# A nanobody against a RelE/ParE family toxin

The surface this nanobody covers is made of a short strand near the target's N terminus and the faces of two helices, where hydrophobic side chains lie among charged and polar ones. The target is a RelE/ParE family toxin from a type II toxin-antitoxin system.

Target sequence: MRTIVFTPDAHDDIDTAHHWYEQRRAGLGATFESAIEAALAQVQRAPERLPLTVEPFRRVAVRRFPHHIYYRFDAQRIVVLLVFRTAQDPAKALGRLSAH

Starting nanobody: QVQLQESGGGLVQAGGSLRLSCAASGSHIIILQVDWDRQAPGKQRELVATIAIDDSTKYADSVKGRFTISRDNAKNTVYLQMNSLKPEDTAVYYCNANILVIGRGQKDYWGQGTQVTVSS

A model of the two together, with the target as the first chain:
Amino acid sequence: MRTIVFTPDAHDDIDTAHHWYEQRRAGLGATFESAIEAALAQVQRAPERLPLTVEPFRRVAVRRFPHHIYYRFDAQRIVVLLVFRTAQDPAKALGRLSAH
Amino acid sequence: QVQLQESGGGLVQAGGSLRLSCAASGSHIIILQVDWDRQAPGKQRELVATIAIDDSTKYADSVKGRFTISRDNAKNTVYLQMNSLKPEDTAVYYCNANILVIGRGQKDYWGQGTQVTVSS
Repeated sequence: MRTIVFTPDAHDDIDTAHHWYEQRRAGLGATFESAIEAALAQVQRAPERLPLTVEPFRRVAVRRFPHHIYYRFDAQRIVVLLVFRTAQDPAKALGRLSAH
Repeated sequence: QVQLQESGGGLVQAGGSLRLSCAASGSHIIILQVDWDRQAPGKQRELVATIAIDDSTKYADSVKGRFTISRDNAKNTVYLQMNSLKPEDTAVYYCNANILVIGRGQKDYWGQGTQVTVSS
């Protein structure tokens, strides 16, 4: 079982999205956090089975939300790099990943 | 501020049962992993049970089949059900949790410990 760790960017992404969803409807941020948790459980079970974005970065969809979790992993850790909104701008995701 | 509080310890006769609780106080948290450790007088701290974010579990060989770890995410609480208790289970039990606090970061948190005493 790999240790899951988050970059500061990933923390900020989750926090920003949580507040945005709460402004739309009370409780929607908590629903988003539950969807993040489910996506991380999926990564933990089989991190190698999810799609490569650009080597070594992989992504998992956040079910019912327009977000992907971008991560990399090794034998000991899963590193969550971004929680990025999929607003049809993949160049933006690549730019943020290259800083890592 | 996140705090962990253990409860449910006490004195019990051999063959009895106890349920320990580890409650995380705080809002906007994701609990990534919880470990239960124990330390008996004069002994090294040992890992007893682990539950991960995907609900996978691990147990020390000395407690397999007797102890069950579980969690209730709605309450941010993890339980250790201890059945068929033996005098050798006498120890202070600690929970350790790896927790993401949304907006602030991720780190390990420790409870203060709860005493379990199993009499003959």

All structures here are predicted, and every binding outcome is computed from them rather than measured. Numbering runs sequentially along each chain, not by an antibody scheme. Changes are always in the nanobody, and each variant is compared with the working design, the best one so far.

At the start, CDR1 meets the target's F6, H18 and I36, while CDR2 covers its M1 and the helix from E37 to R45. CDR3 runs along the target's strand and its H11 to D15 stretch, also reaching E33. Framework residues R71 and N73 both engage the target's E37.

## The CDR1 and CDR3 loops

What does I31->L do in CDR1, where the isoleucine has no steady contact with the target? The variant is predicted to bind much more weakly, and the model cannot place it reliably. Contacts do not explain this, though isoleucine's branching near the backbone may help shape the loop. The change is dropped.

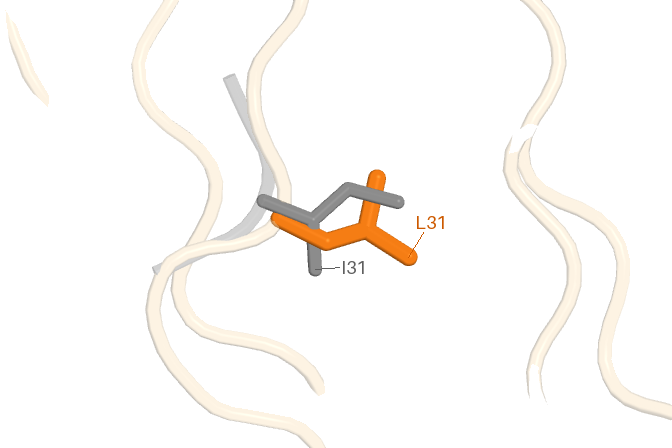
I31->L laid onto the earlier pose, with no target residue near enough to draw; close-ups show old side chains in gray, new ones in orange and target residues in blue. Here and below, any dashes link polar atoms that lie close in one sampled model; the text goes by what most predictions agree on, which may be fewer bonds.

How does G105->Q fare in CDR3, where the glycine only grazes the target's H11? Predicted affinity decreases sharply, and no dependable binding arrangement emerges. Glycine allows backbone angles and close approaches that other residues resist, and the loop may need either. G105 stays.

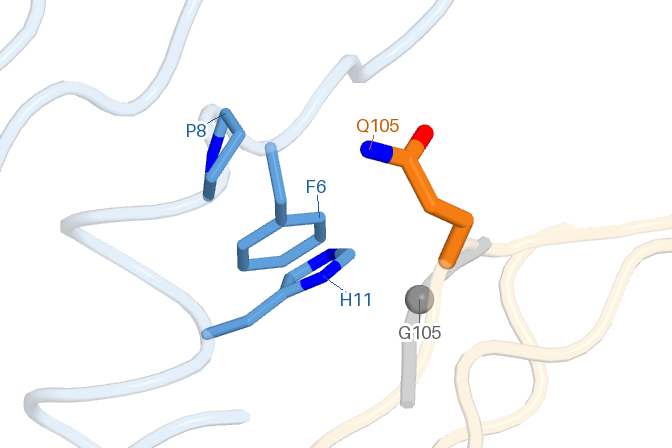
G105->Q, with the target's F6, P8 and H11.

What follows from I102->A, which shortens a CDR3 side chain resting against the target's I14, D15 and E33? Predicted binding is far weaker, with the nanobody's position left uncertain. Alanine probably cannot fill the space beside the target's I14, so the working design keeps isoleucine.

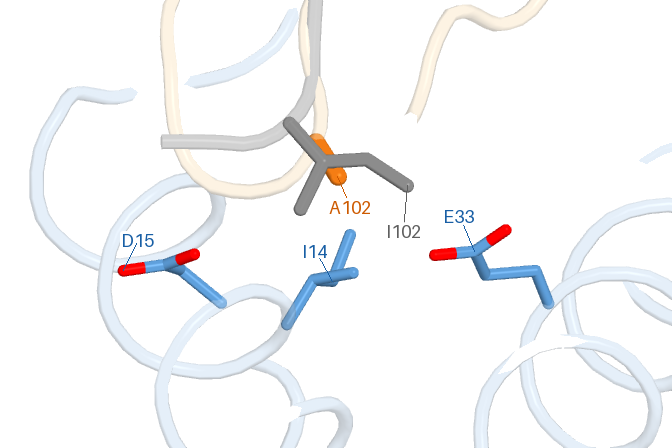
I102->A laid onto the earlier pose, with the target's I14, D15 and E33.

What about G105->I, which puts a hydrophobic side chain where glycine brushes the target's H11? This is predicted to impair binding severely, and the complex is poorly defined. Polar and hydrophobic replacements fare alike, suggesting a problem of space or backbone shape. The variant is discarded.

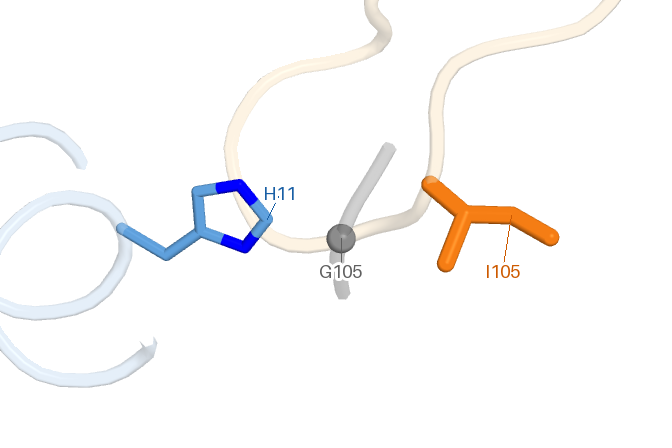
G105->I, with the target's H11.

How do L32->E, I102->K and G105->Y act together? Originally L32 lies against the target's F6, I102 meets its I14, D15 and E33, and G105 skims its H11. Predicted affinity decreases greatly, and no convincing complex forms in the model. Lysine might pair with the nearby acids, but the set also puts charges at hydrophobic contacts and a ring in place of glycine. The blame cannot be divided here, and none of the changes is kept.

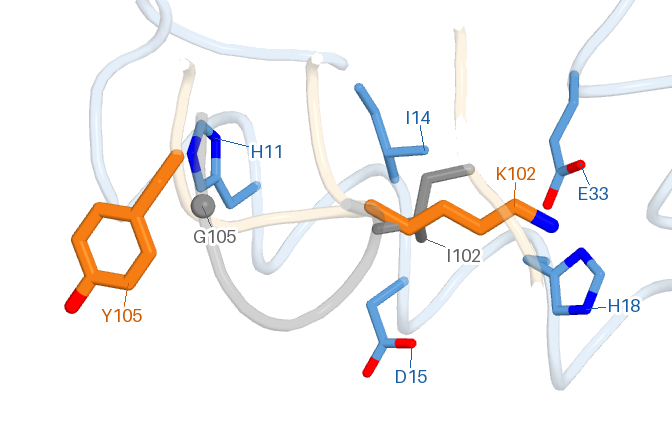
I102->K and G105->Y laid onto the earlier pose, with the target's H11, I14, D15, H18 and E33.

What is the joint effect of I102->F, G105->P and Q106->N? Besides the I102 and G105 contacts just described, this involves Q106, which hydrogen-bonds to the target's backbone at I4 and F6. The variant is predicted to bind far more weakly and lacks a trustworthy placement. Phenylalanine may be too bulky, proline may distort the loop, and asparagine may fall short of the strand. No single cause is isolated, and all three are dropped.

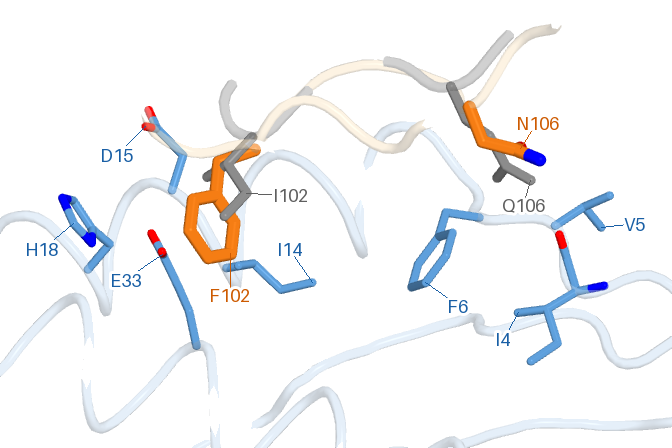
I102->F and Q106->N laid onto the earlier pose, with the target's I4, V5, F6, I14, D15, H18 and E33.

Where does G105->S lead, with a small polar side chain replacing the glycine that lightly touches the target's H11? Predicted binding is again much weaker, and the docking is unresolved. Since even serine fares this way, the position seems to need glycine itself, which remains.

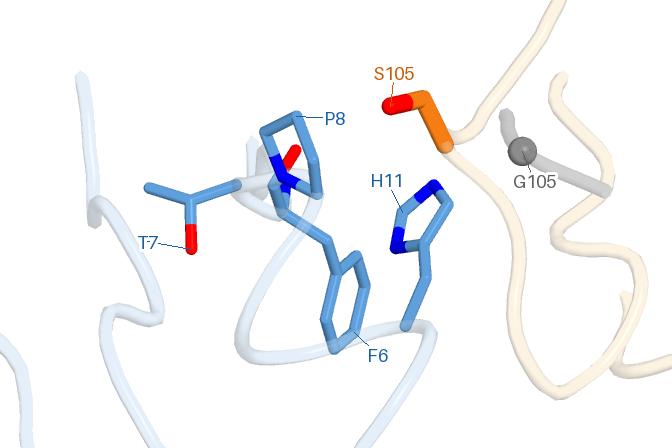
G105->S laid onto the earlier pose, with the target's F6, T7, P8 and H11.

What happens with I102->L, which rearranges the same atoms against the target's I14, D15 and E33? Predicted affinity decreases steeply, with no reliable picture of the complex. Together with the alanine result, this suggests that isoleucine's particular shape matters, for the fit or for the loop, beyond being hydrophobic. I102 is retained.

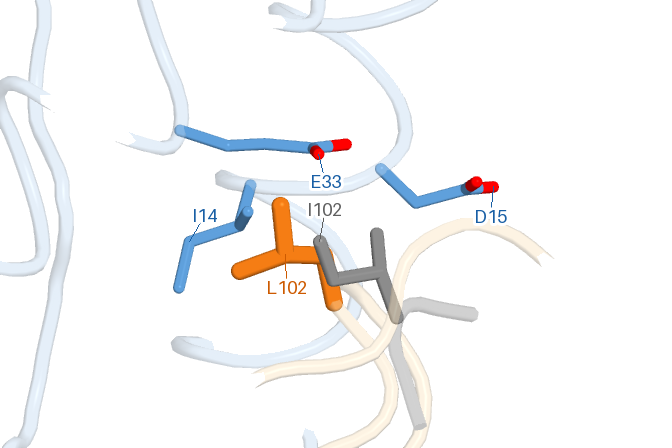
I102->L laid onto the earlier pose, with the target's I14, D15 and E33.

What comes of H28->L in CDR1, where the histidine both rests on and hydrogen-bonds to the target's H18? The change is predicted to impair binding greatly, leaving the orientation in doubt. Leucine offers neither a flat ring nor a hydrogen-bonding side chain, and this polar patch probably favors one or both. H28 stays.

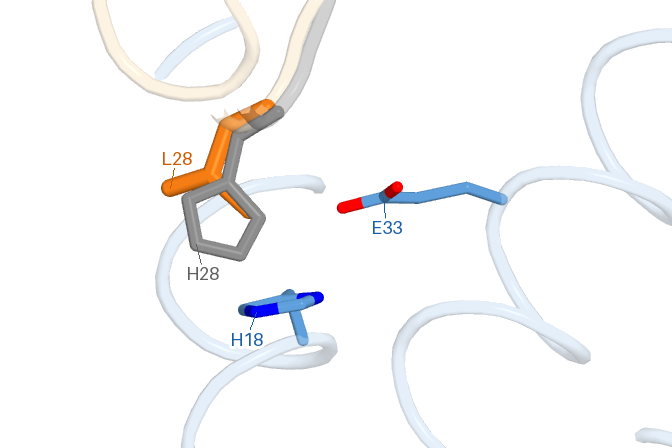
H28->L laid onto the earlier pose, with the target's H18 and E33.

## The target's N terminus and the helix beside it

How does the design respond to S56->I in CDR2, where serine makes only glancing contact with the target's M1? It is predicted to bind much more weakly, and its placement becomes unreliable. Isoleucine is a chemically reasonable neighbor for methionine, so the contacts offer no clear explanation. The working design is unchanged.

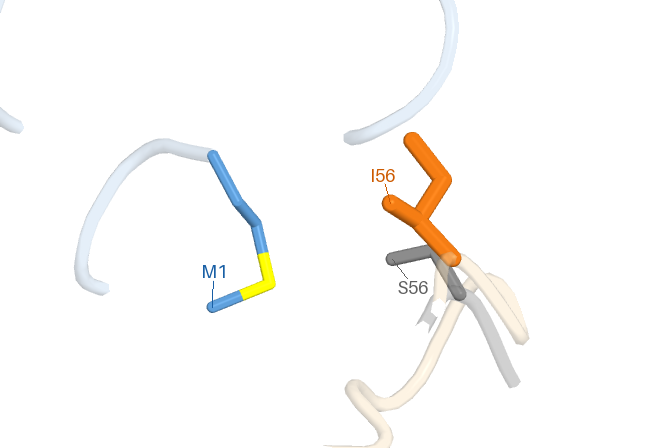
S56->I, with the target's M1.

What does L32->E do on its own, replacing the leucine that sits against the target's F6? Predicted affinity decreases drastically, and the model finds no settled arrangement. A carboxylate is probably costly to bury among the target's hydrophobic I4, F6 and L40. This change is thus enough for a large predicted loss without its earlier companions, and it is dropped.

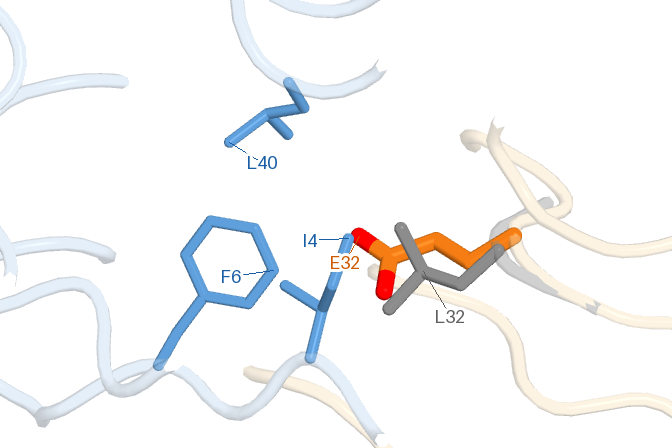
L32->E laid onto the earlier pose, with the target's I4, F6 and L40.

What is the effect of I30->R, at an isoleucine that leans on the target's I36? Predicted binding is far weaker, with no well-defined complex. The target's E33 and E37 are close, but any attraction to them apparently fails to make up for losing a compact hydrophobic contact. I30 remains.

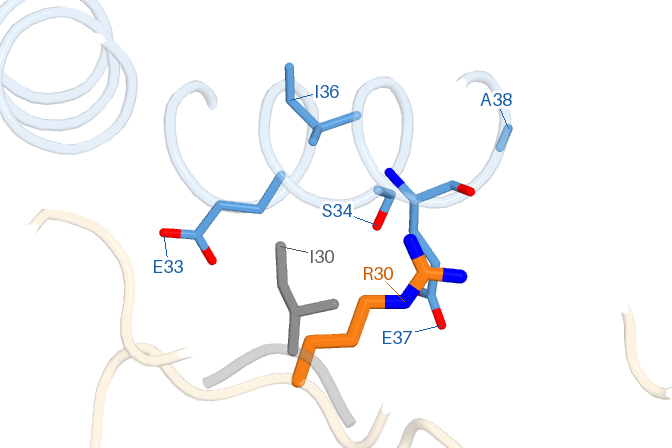
I30->R laid onto the earlier pose, with the target's E33, S34, I36, E37 and A38.

How does T50->N turn out, given that this CDR2 threonine only just reaches the target's M1? It is predicted to impair binding heavily, and the nanobody's position is uncertain. So light a contact hardly explains the result, although threonine may support the nanobody's own strand better than asparagine does. The change is not kept.

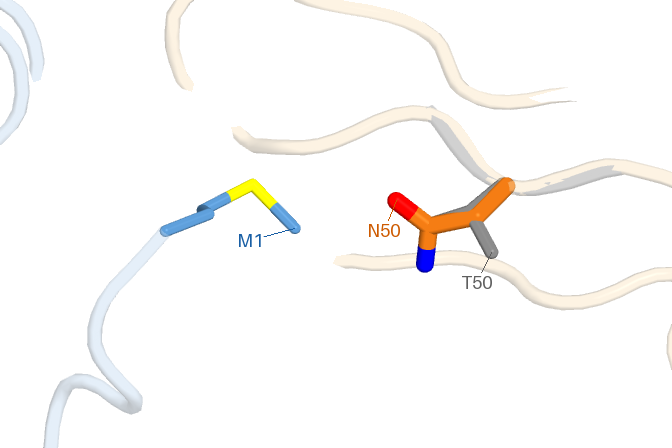
T50->N laid onto the earlier pose, with the target's M1.

## CDR3 near the target's H11, and CDR2 near its R45

What happens when L100->G removes a CDR3 side chain that lies against the target's F6 and H11? The variant is predicted to bind much more tightly and becomes the working design. G100 has no steady target contact, but the nanobody's L32 now reaches the target's I4, and its A52 meets the target's Q44. The nanobody may settle slightly differently in this background, though these contacts explain so large a gain only in part.

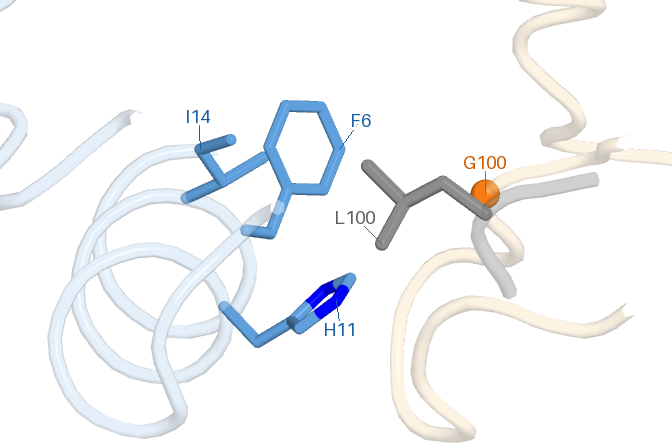
L100->G, with the target's F6, H11 and I14.

How do D54->G, S56->I and K107->R fare as a set? Beforehand, D54 lies against the target's A41, Q44 and R45, S56 grazes its M1, and K107 has no steady contact. Predicted affinity increases, and all three changes are carried forward.

The backbone of G54 now hydrogen-bonds to the target's R45, and I56 nestles against its M1 and R45, while R107 makes no steady contact. The nanobody's I53 gains the target's A41, and its A52 loses the target's Q44. Glycine may let CDR2 adjust to accommodate the isoleucine, which was unfavorable alone in the starting design. However, position 100 also differs, and no one change can take the credit.

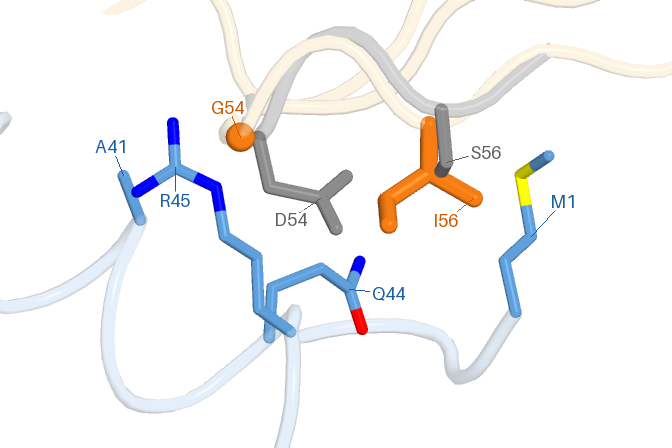
D54->G and S56->I, with the target's M1, A41, Q44 and R45.

What does G100->L do now, returning leucine to a position where glycine has no steady target contact? Predicted binding is stronger, and this variant becomes the working design. L100 rests on the target's F6, and the backbones of the nanobody's V101, G103 and R104 gain hydrogen bonds to the target's H11. Both removing and restoring leucine have helped, so its value appears to depend on the rest of the design. With the three intervening changes present, it may steady CDR3 against the target.

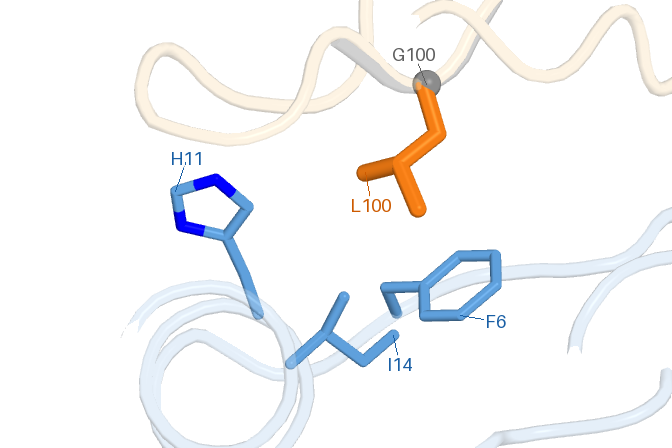
G100->L, with the target's F6, H11 and I14.

What results from G103->D, at a glycine whose backbone hydrogen-bonds to the target's H11? Predicted affinity is about the same, so the working design keeps glycine. D103 only brushes the target's H11 and D15. The nanobody's V101 and R104 lose their backbone bonds to that histidine, while I102 gains one and loses contact with the target's D15. The loop seems able to rearrange these bonds at little net cost.

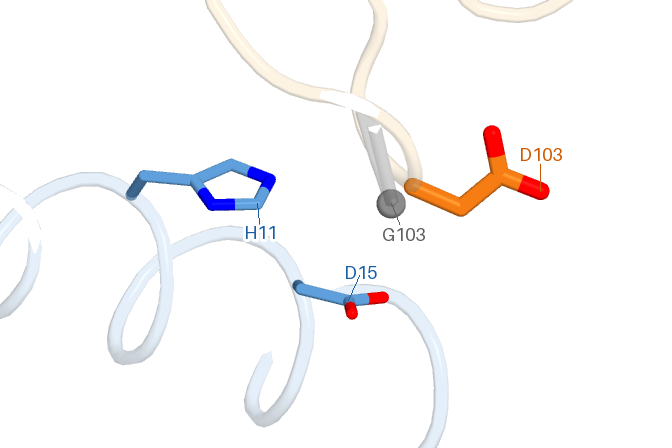
G103->D, with the target's H11 and D15.

And what of T57->N, where the CDR2 threonine makes marginal contact with the target's M1? Predicted binding is essentially unchanged, and the change is not adopted. Asparagine touches that methionine just as lightly, consistent with an edge position that contributes little.

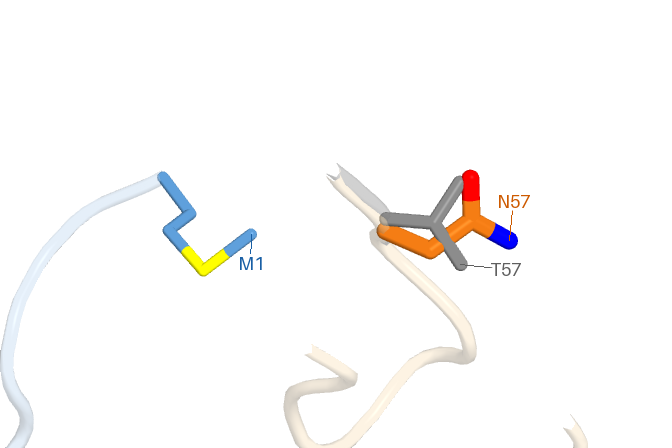
T57->N, with the target's M1.

## The whole interface

The best design overall carries D54->G, S56->I and K107->R, with the original leucine back at position 100. It is predicted to bind much more tightly than the starting nanobody, and its modelled interface is well defined.

Final nanobody: QVQLQESGGGLVQAGGSLRLSCAASGSHIIILQVDWDRQAPGKQRELVATIAIGDITKYADSVKGRFTISRDNAKNTVYLQMNSLKPEDTAVYYCNANILVIGRGQRDYWGQGTQVTVSS

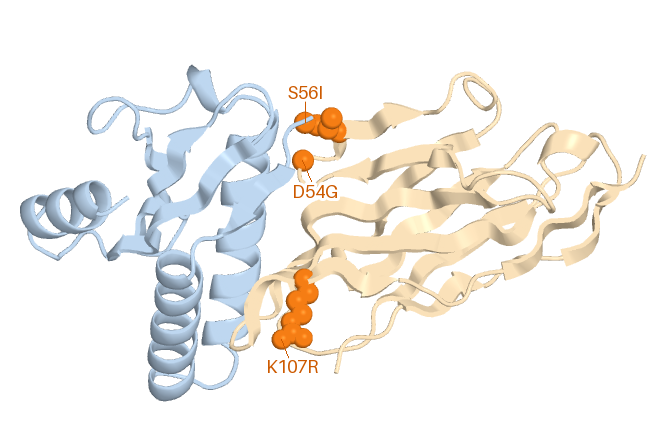
The final complex, with the target in pale blue, the nanobody in pale orange and side chains that differ from the start as orange spheres.

The predictions favor hydrophobic side chains of particular shapes over the target's nonpolar surface: L32 on the target's F6, I30 on its I36, and I102 by its I14. L100 also covers the target's F6, though its benefit depends on the background. In CDR2, they favor G54 and I56 by the target's R45 and M1, supported only as a set with R107.

Polar contacts complete the modelled interface. The nanobody's H28 bonds to the target's H18 and E33, the CDR3 backbone to its H11, and Q106 to its strand backbone. R71 forms a salt bridge with the target's E37, N73 hydrogen-bonds to it, and I53 lies along the same helix. Of these side chains, only H28 is tested alone.

As judged in the starting design, the predictions disfavor glutamate at 32, arginine at 30, leucine at 28, and every replacement tried for I102 or G105. They also favor keeping I31 and T50 despite their scant initial contacts. Aspartate at 103 and asparagine at 57 are tolerated in the final design, with no predicted gain.